A binder for the NIPSNAP protein from Paenibacillus faces a mixed chemical problem. The site lies largely on β-strands, where aromatic and aliphatic side chains sit beside charged ones. Covering the nonpolar groups releases ordered water, but covering a charge carries a cost unless the binder replaces the interactions that water supplied.

The target sequence is: MGIVFAEYRIDAASRTDYLTWAAVLKQEHARLEVYEGTEQPNLFVEIWSGLSDEEYAALKTARIGGGGGEASDGPADGRLDGWRTMERWVVGGRGKIHMWQFKPIEAEKA

The starting design, a three-helix minibinder of 76 residues, is: GSSSSEADEELQRLGEEGLRLLIENPNNQEAVRREFKRRYRRWYRRHEADEDESEEEFEFYFKAGWQMLLIVYERQ

A model of the two together, with the target as the first chain:
Amino acid sequence: MGIVFAEYRIDAASRTDYLTWAAVLKQEHARLEVYEGTEQPNLFVEIWSGLSDEEYAALKTARIGGGGGEASDGPADGRLDGWRTMERWVVGGRGKIHMWQFKPIEAEKA
Amino acid sequence: GSSSSEADEELQRLGEEGLRLLIENPNNQEAVRREFKRRYRRWYRRHEADEDESEEEFEFYFKAGWQMLLIVYERQ
């Protein structure tokens, strides 16, 4: 179980669309928080808490892996859903979405 | 390109190394930030920078990376 970051810059013209999309995403995922840089307008950081390794691998694949038209890249049904929608708003495309995973330090060593 | 998978793995390692530096130097975060910035810049130039990308663009992404490390460190 760990913490996962996804960081990207949203094109300024797409900010309103992104915020609408992100608000829905946060309502659908209780483990997700989204922040914006205090001096970095339109740089957003997703923080996912408590993801298993399998959940992280799936998220990473959906967000920055497998570029070839995968049919199940998350919730994809033609609404403000799925990761393909937000890719269009990312400066530099999904290649500029950066992800980190960290795990808790073992507490027993103290 | 040749940058996507290799760049991702290097970025992951860079983050883990940055966290280790913070843990090993709990009373000298400024020195850690400076060293992490040096390593992050090397990664950025190798994998992310366009030909004439500005220092401002680099700083834009570096600051976010540093804050994420601090969040993880403080949750330890």

Each trial modifies the best design so far, termed the parent sequence. All structures and effects come from comparing computational predictions of the complex, and none is measured.

In trial 1, if V72→A is applied to helix 3 of the binder, predicted binding goes up. Alanine keeps the valine's contacts with target F5 and F102, while binder W43 now reaches target H98 and binder I71 reaches target I47. The smaller side chain may let the helices settle more closely against the strands. A72 is carried forward.

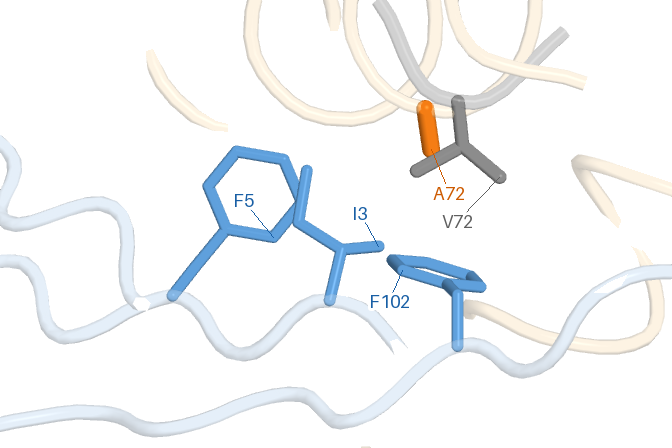
V72→A beside target I3, F5 and F102, with the old side chain in gray, the new one in orange and target residues in blue. Here and below, any dashes link polar atoms that lie close in one sampled model; a bond that most other predictions lack is treated as absent in the text.

After S4→L and E48→M in trial 2, the binder shows a predicted loss in affinity relative to the parent sequence. Binder E48, in helix 2, forms a salt bridge with target K96 and a hydrogen bond with target H98. Methionine lies against both but replaces these bonds with only a backbone hydrogen bond to K96. In helix 1, L4 merely grazes target I64 and G95. The lost polar pairing is the likelier cause, despite a new salt bridge from binder D8 to target K60. Neither substitution is kept.

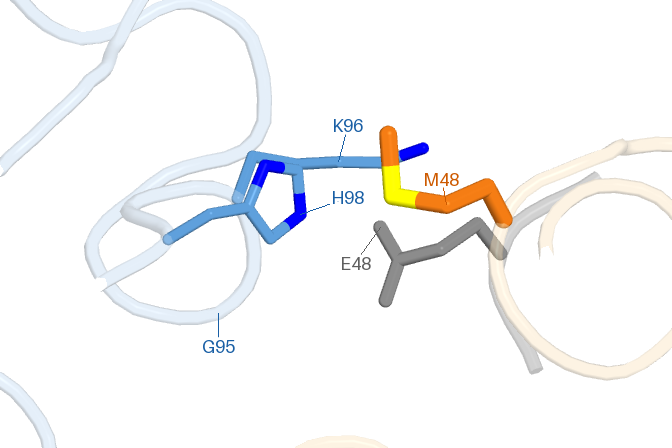
E48→M with target G95, K96 and H98.

For trial 3, the prediction is that K63→L with Q76→M weakens binding. Leucine in helix 3 meets target Q40 more fully than lysine does, while the terminal methionine exchanges a hydrogen bond to the backbone of target I105 for nonpolar contact with that residue. Binder Y61 also replaces W43 against target H98. The added nonpolar surface apparently fails to repay these losses, and the parent sequence stands.

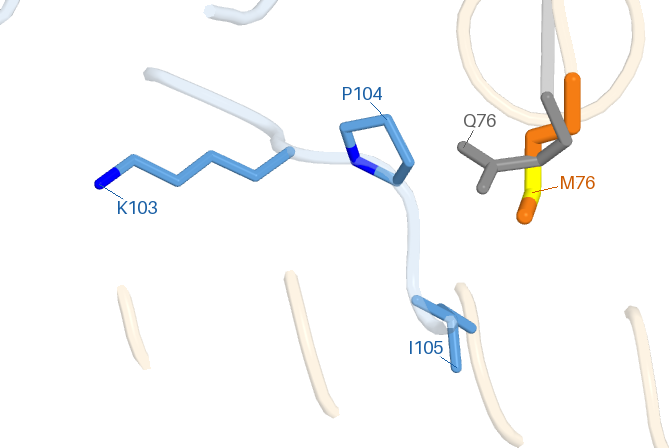
Q76→M near target K103, P104 and I105.

The E57→M variant of trial 4 is modelled to engage the target less strongly than the parent sequence does. This helix 3 glutamate forms a salt bridge with target R9, which methionine only brushes. Binder A64 also loses target L43, although binder R75 gains a hydrogen bond to target S49. The arginine seems to need a countercharge, and E57 is retained.

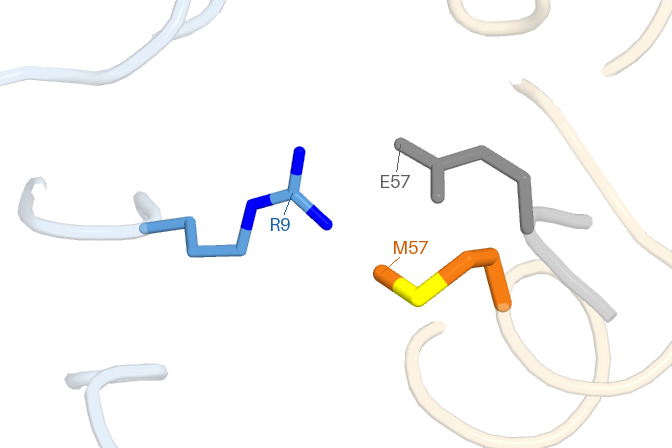
E57→M next to target R9.

Adding M68→R in trial 5 is expected to make binding far weaker. Binder M68 projects from helix 3 into a patch formed by target F5, E7, V45 and W100. Arginine keeps these neighbors and adds a salt bridge to E7, while binder Q76 loses its bond to the backbone of target I105. Stripping water from a large charged group in such nonpolar surroundings probably costs more than the ion pair returns. The substitution is discarded.

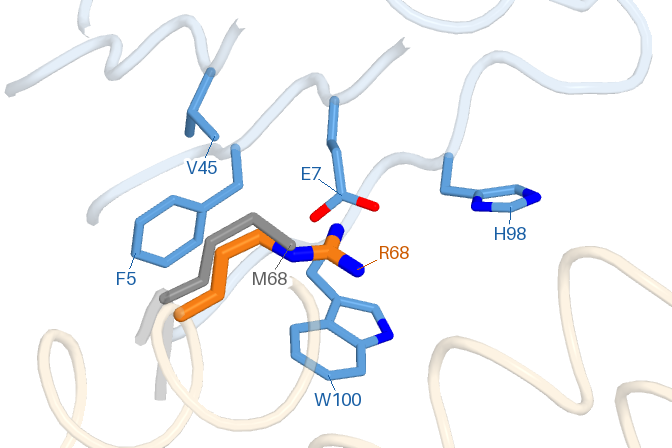
M68→R among target F5, E7, V45, H98 and W100.

The G15→M variant in trial 6 is predicted to bind about as well as the parent sequence. Glycine in helix 1 scarcely reaches target W100 and F102, whereas methionine rests on both rings, and binder Q12 also comes against W100. However, binder F36 loses contact with W100, and the backbone hydrogen bonds from binder L11 to target W100 and from binder F60 to target Q40 disappear. Gains and losses seem to cancel, and the parent sequence is unchanged.

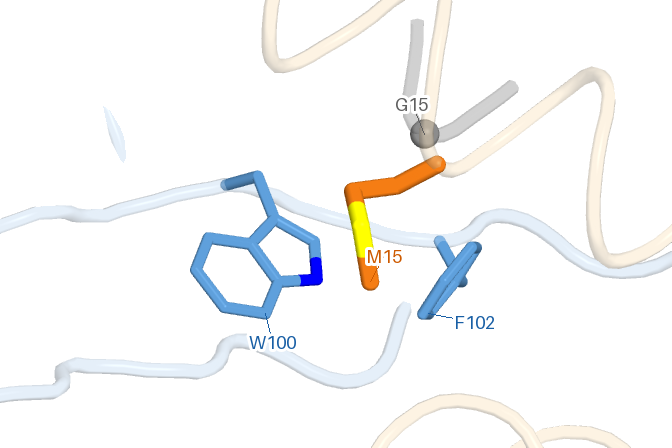
G15→M beside target W100 and F102.

In trial 7, if G15→M and M68→N are applied together, computed binding improves. M15 brings the same contact changes as before. N68 stays against target F5, V45 and W100 and now forms a hydrogen bond with target E7. Since G15→M alone is neutral, the comparison points to the asparagine, at least when M15 is present. A compact, uncharged amide can plausibly satisfy the carboxylate without the burial cost of arginine. Both substitutions enter the parent sequence.

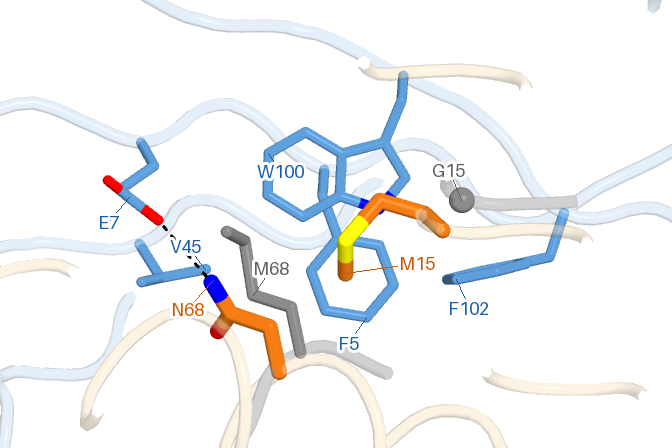
M68→N and G15→M with target F5, E7, V45, W100 and F102.

After W43→V and N68→L in trial 8, the binder shows a large loss in predicted affinity. In the parent sequence, W43 of helix 2 leans on target H98 and N68 bonds to target E7. Valine has much less reach than tryptophan, and the leucine side chain cannot form hydrogen bonds. The variant cannot be placed reliably on the target, however, so there are no new contacts to test either explanation. It is set aside.

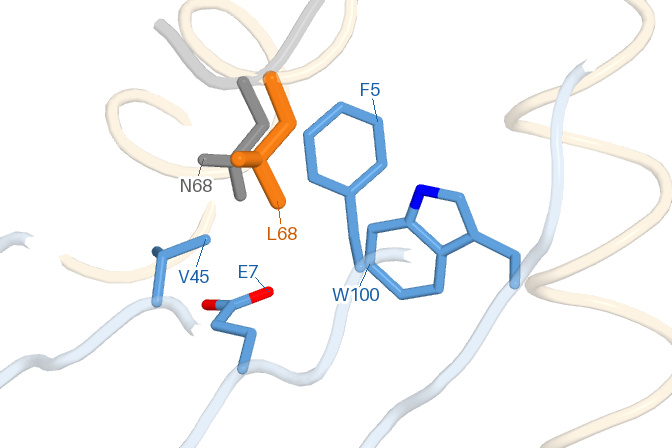
N68→L with target F5, E7, V45 and W100.

The expectation for trial 9 is that D8→S with L11→N, both in helix 1, weakens binding. Serine turns a simple contact with target K60 into a hydrogen bond. Binder L11 lies against target H98 and W100, whereas asparagine only skims that strand. Uncovering these rings is the likely penalty, and new hydrogen bonds from binder Q12 to target Y56 and from binder F60 to target Q40 do not appear to offset it. The pair is not kept.

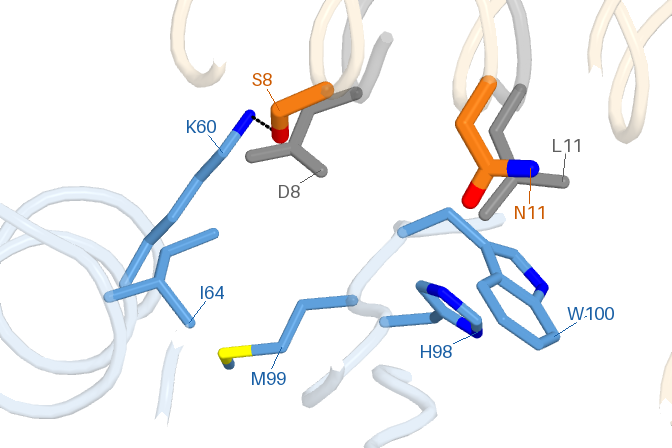
D8→S and L11→N near target K60, I64, H98, M99 and W100.

In trial 10, the variant with Q12→N and E48→N is predicted to engage the target far less strongly than the parent sequence does. N12 in helix 1 preserves the contact with target W100 and the hydrogen bond to the backbone of target Q101. N48 still hydrogen-bonds to target K96 but loses the salt bridge and its hold on target H98. This suggests that position 48 needs the charge and length of glutamate, though the two substitutions are not separated. Both are dropped.

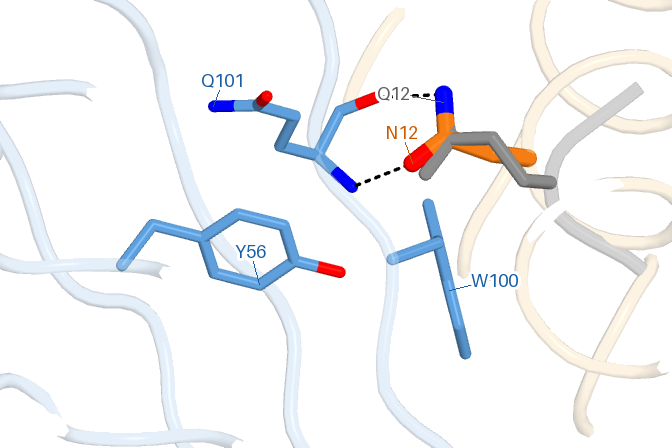
Q12→N beside target Y56, W100 and Q101.

Adding S2→P and D8→S in trial 11 makes modelled binding tighter. Position 2, in the binder's opening loop, has no persistent target contact as either residue. S8 again forms a hydrogen bond with target K60. Elsewhere, binder Y44 bonds to target K96, binder F60 regains its backbone bond to target Q40, and binder Y61 moves from target L43 to H98. The serine offers the more direct explanation, but proline may contribute by stiffening the terminus. The result also strengthens the case against L11→N in trial 9. P2 and S8 are carried forward.

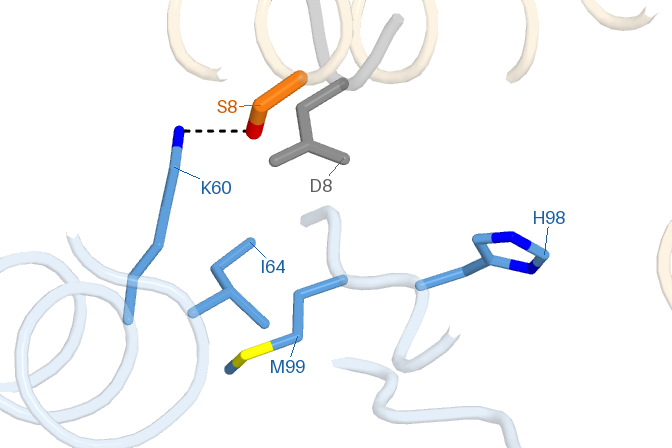
D8→S with target K60, I64, H98 and M99.

The variant with S5→E and N28→D in trial 12 is essentially no different from the parent sequence in predicted binding. Neither position 5 in helix 1 nor position 28 in the following loop makes lasting contact with the target, before or after. The new carboxylates presumably remain in solvent, and they are not adopted.

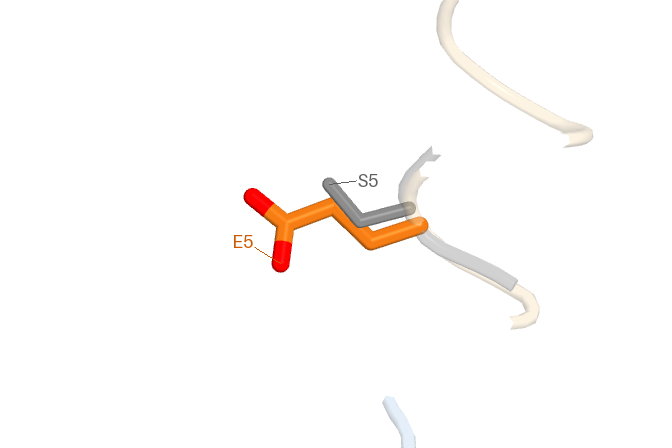
S5→E, with no target residue close enough to be drawn.

In trial 13, if S4→L and E16→D are applied to helix 1, predicted binding stays about level. Leucine gives up the serine's faint contact with target I64, and aspartate, like glutamate, sits at the fringe of target Q101 and F102. Binder R75 trades a hydrogen bond with target Y35 for contact with target I3, and binder Q12 fits less closely against target Q101. Both substituted positions appear peripheral, and the parent sequence is retained.

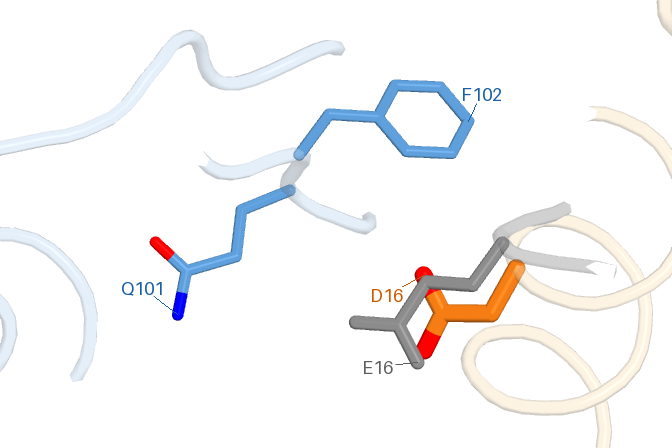
E16→D near target Q101 and F102.

After N28→D and E48→M in trial 14, computed affinity falls below that of the parent sequence. D28 remains away from the target. M48 keeps contact with target H98 and makes a backbone hydrogen bond to target K96, but the glutamate's salt bridge and its hydrogen bond to H98 are gone. So are the contacts that binder Y44, F60 and Y61 gain in trial 11. Because N28→D is tolerated in trial 12, removal of E48 is the probable cause. Neither change is kept.

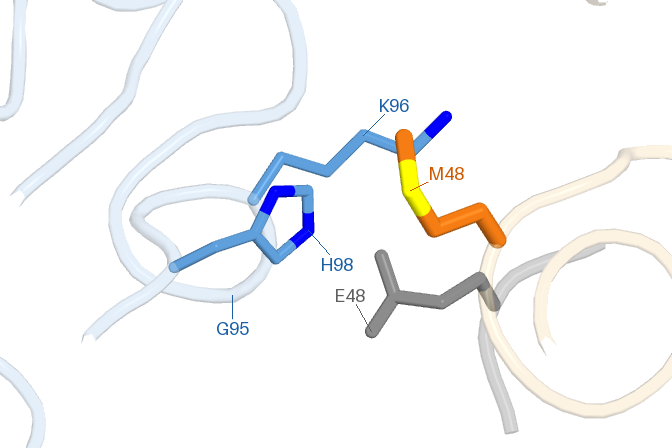
E48→M beside target G95, K96 and H98.

For trial 15, the prediction is that L19→F with N68→M weakens binding. Phenylalanine in helix 1 keeps the leucine's contact with target F102 and extends to target I105. Methionine refills its original patch without a hydrogen bond to target E7, and the bonds from binder Y44 to target K96 and from binder F60 to target Q40 also lapse. This agrees with a preference for asparagine at position 68, although the bulk of F19 may share the blame. The parent sequence stands.

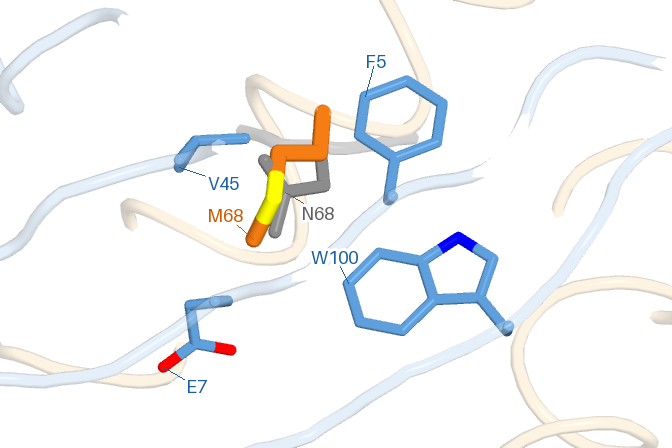
N68→M among target F5, E7, V45 and W100.

In trial 16, the variant with Y61→S and A64→T in helix 3 is modelled to engage the target far less strongly than the parent sequence does. Serine loses the tyrosine's contact with target H98. Threonine keeps the alanine's place against target E7 and L43 and adds a hydrogen bond to target Q40, while binder Y44 loses its bond to target K96. Removing the ring may leave a gap, and a β-branched residue may strain the helix, but the trial cannot distinguish these effects. Both substitutions are discarded.

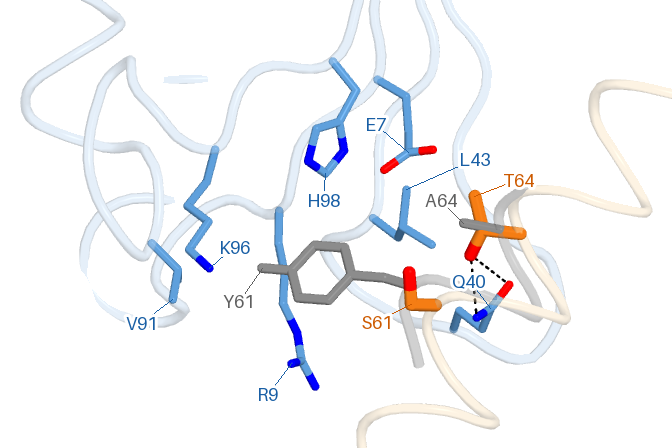
A64→T and Y61→S with target E7, R9, Q40, L43, K96 and H98.

Adding L19→V and L69→F in trial 17 is expected to make binding far weaker. The two leucines, from helices 1 and 3, converge on target F102. V19 maintains that contact and also touches target I105, but F69 only glances off the ring, and binder Y44 again loses its bond to target K96. The leucines may provide a fit that other nonpolar shapes disturb, although the contacts alone hardly explain so large a loss. The variant is not adopted.

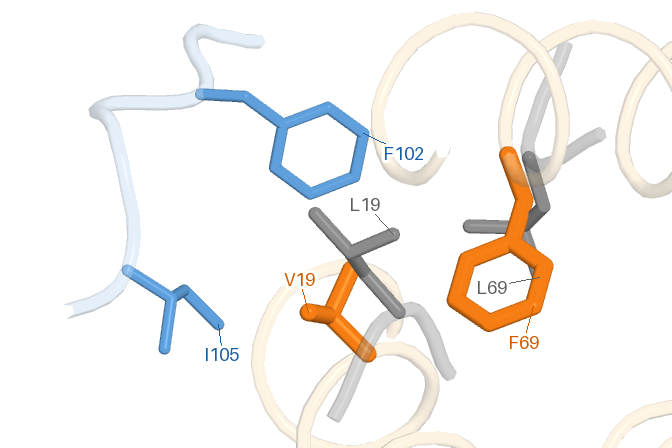
L19→V and L69→F near target F102 and I105.

The best design overall is that of trial 11, which carries S2→P, D8→S, G15→M, M68→N and V72→A. Its interface is modelled with confidence, and it is predicted to bind far better than the starting design.

Its sequence is: GPSSSEASEELQRLMEEGLRLLIENPNNQEAVRREFKRRYRRWYRRHEADEDESEEEFEFYFKAGWQNLLIAYERQ

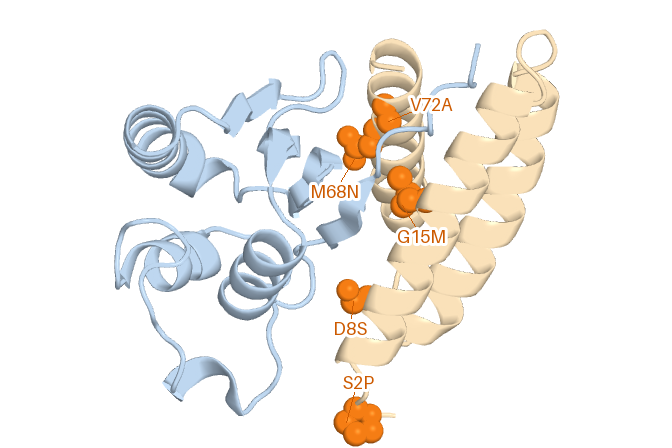
The final complex, with the target in pale blue, the binder in pale orange and the side chains that differ from the start as orange spheres.

The predictions favor a binder that covers target F5, H98, W100 and F102 with nonpolar side chains of suitable size. Binder L11, M15, L19, W43, Y61, L69 and I71 supply this cover, and at position 72 alanine does better than valine. Within that surface, position 68 is best served by a small neutral amide that bonds to target E7: asparagine outperforms methionine alongside M15, whereas arginine is strongly disfavored. Around it, the predictions favor binder glutamates at 48, facing target K96 and H98, and at 57, facing target R9. Serine at 8, bonded to target K60, is favored in combination with P2.

The changes to avoid are neutralizing either glutamate and burying a large cation at position 68. On the less direct evidence of paired substitutions, it is also prudent to keep binder L11 nonpolar, W43 and Y61 aromatic, A64 small, and leucine at 19 and 69. The substitutions tried at peripheral binder positions 4, 5, 16 and 28 offer no predicted gain.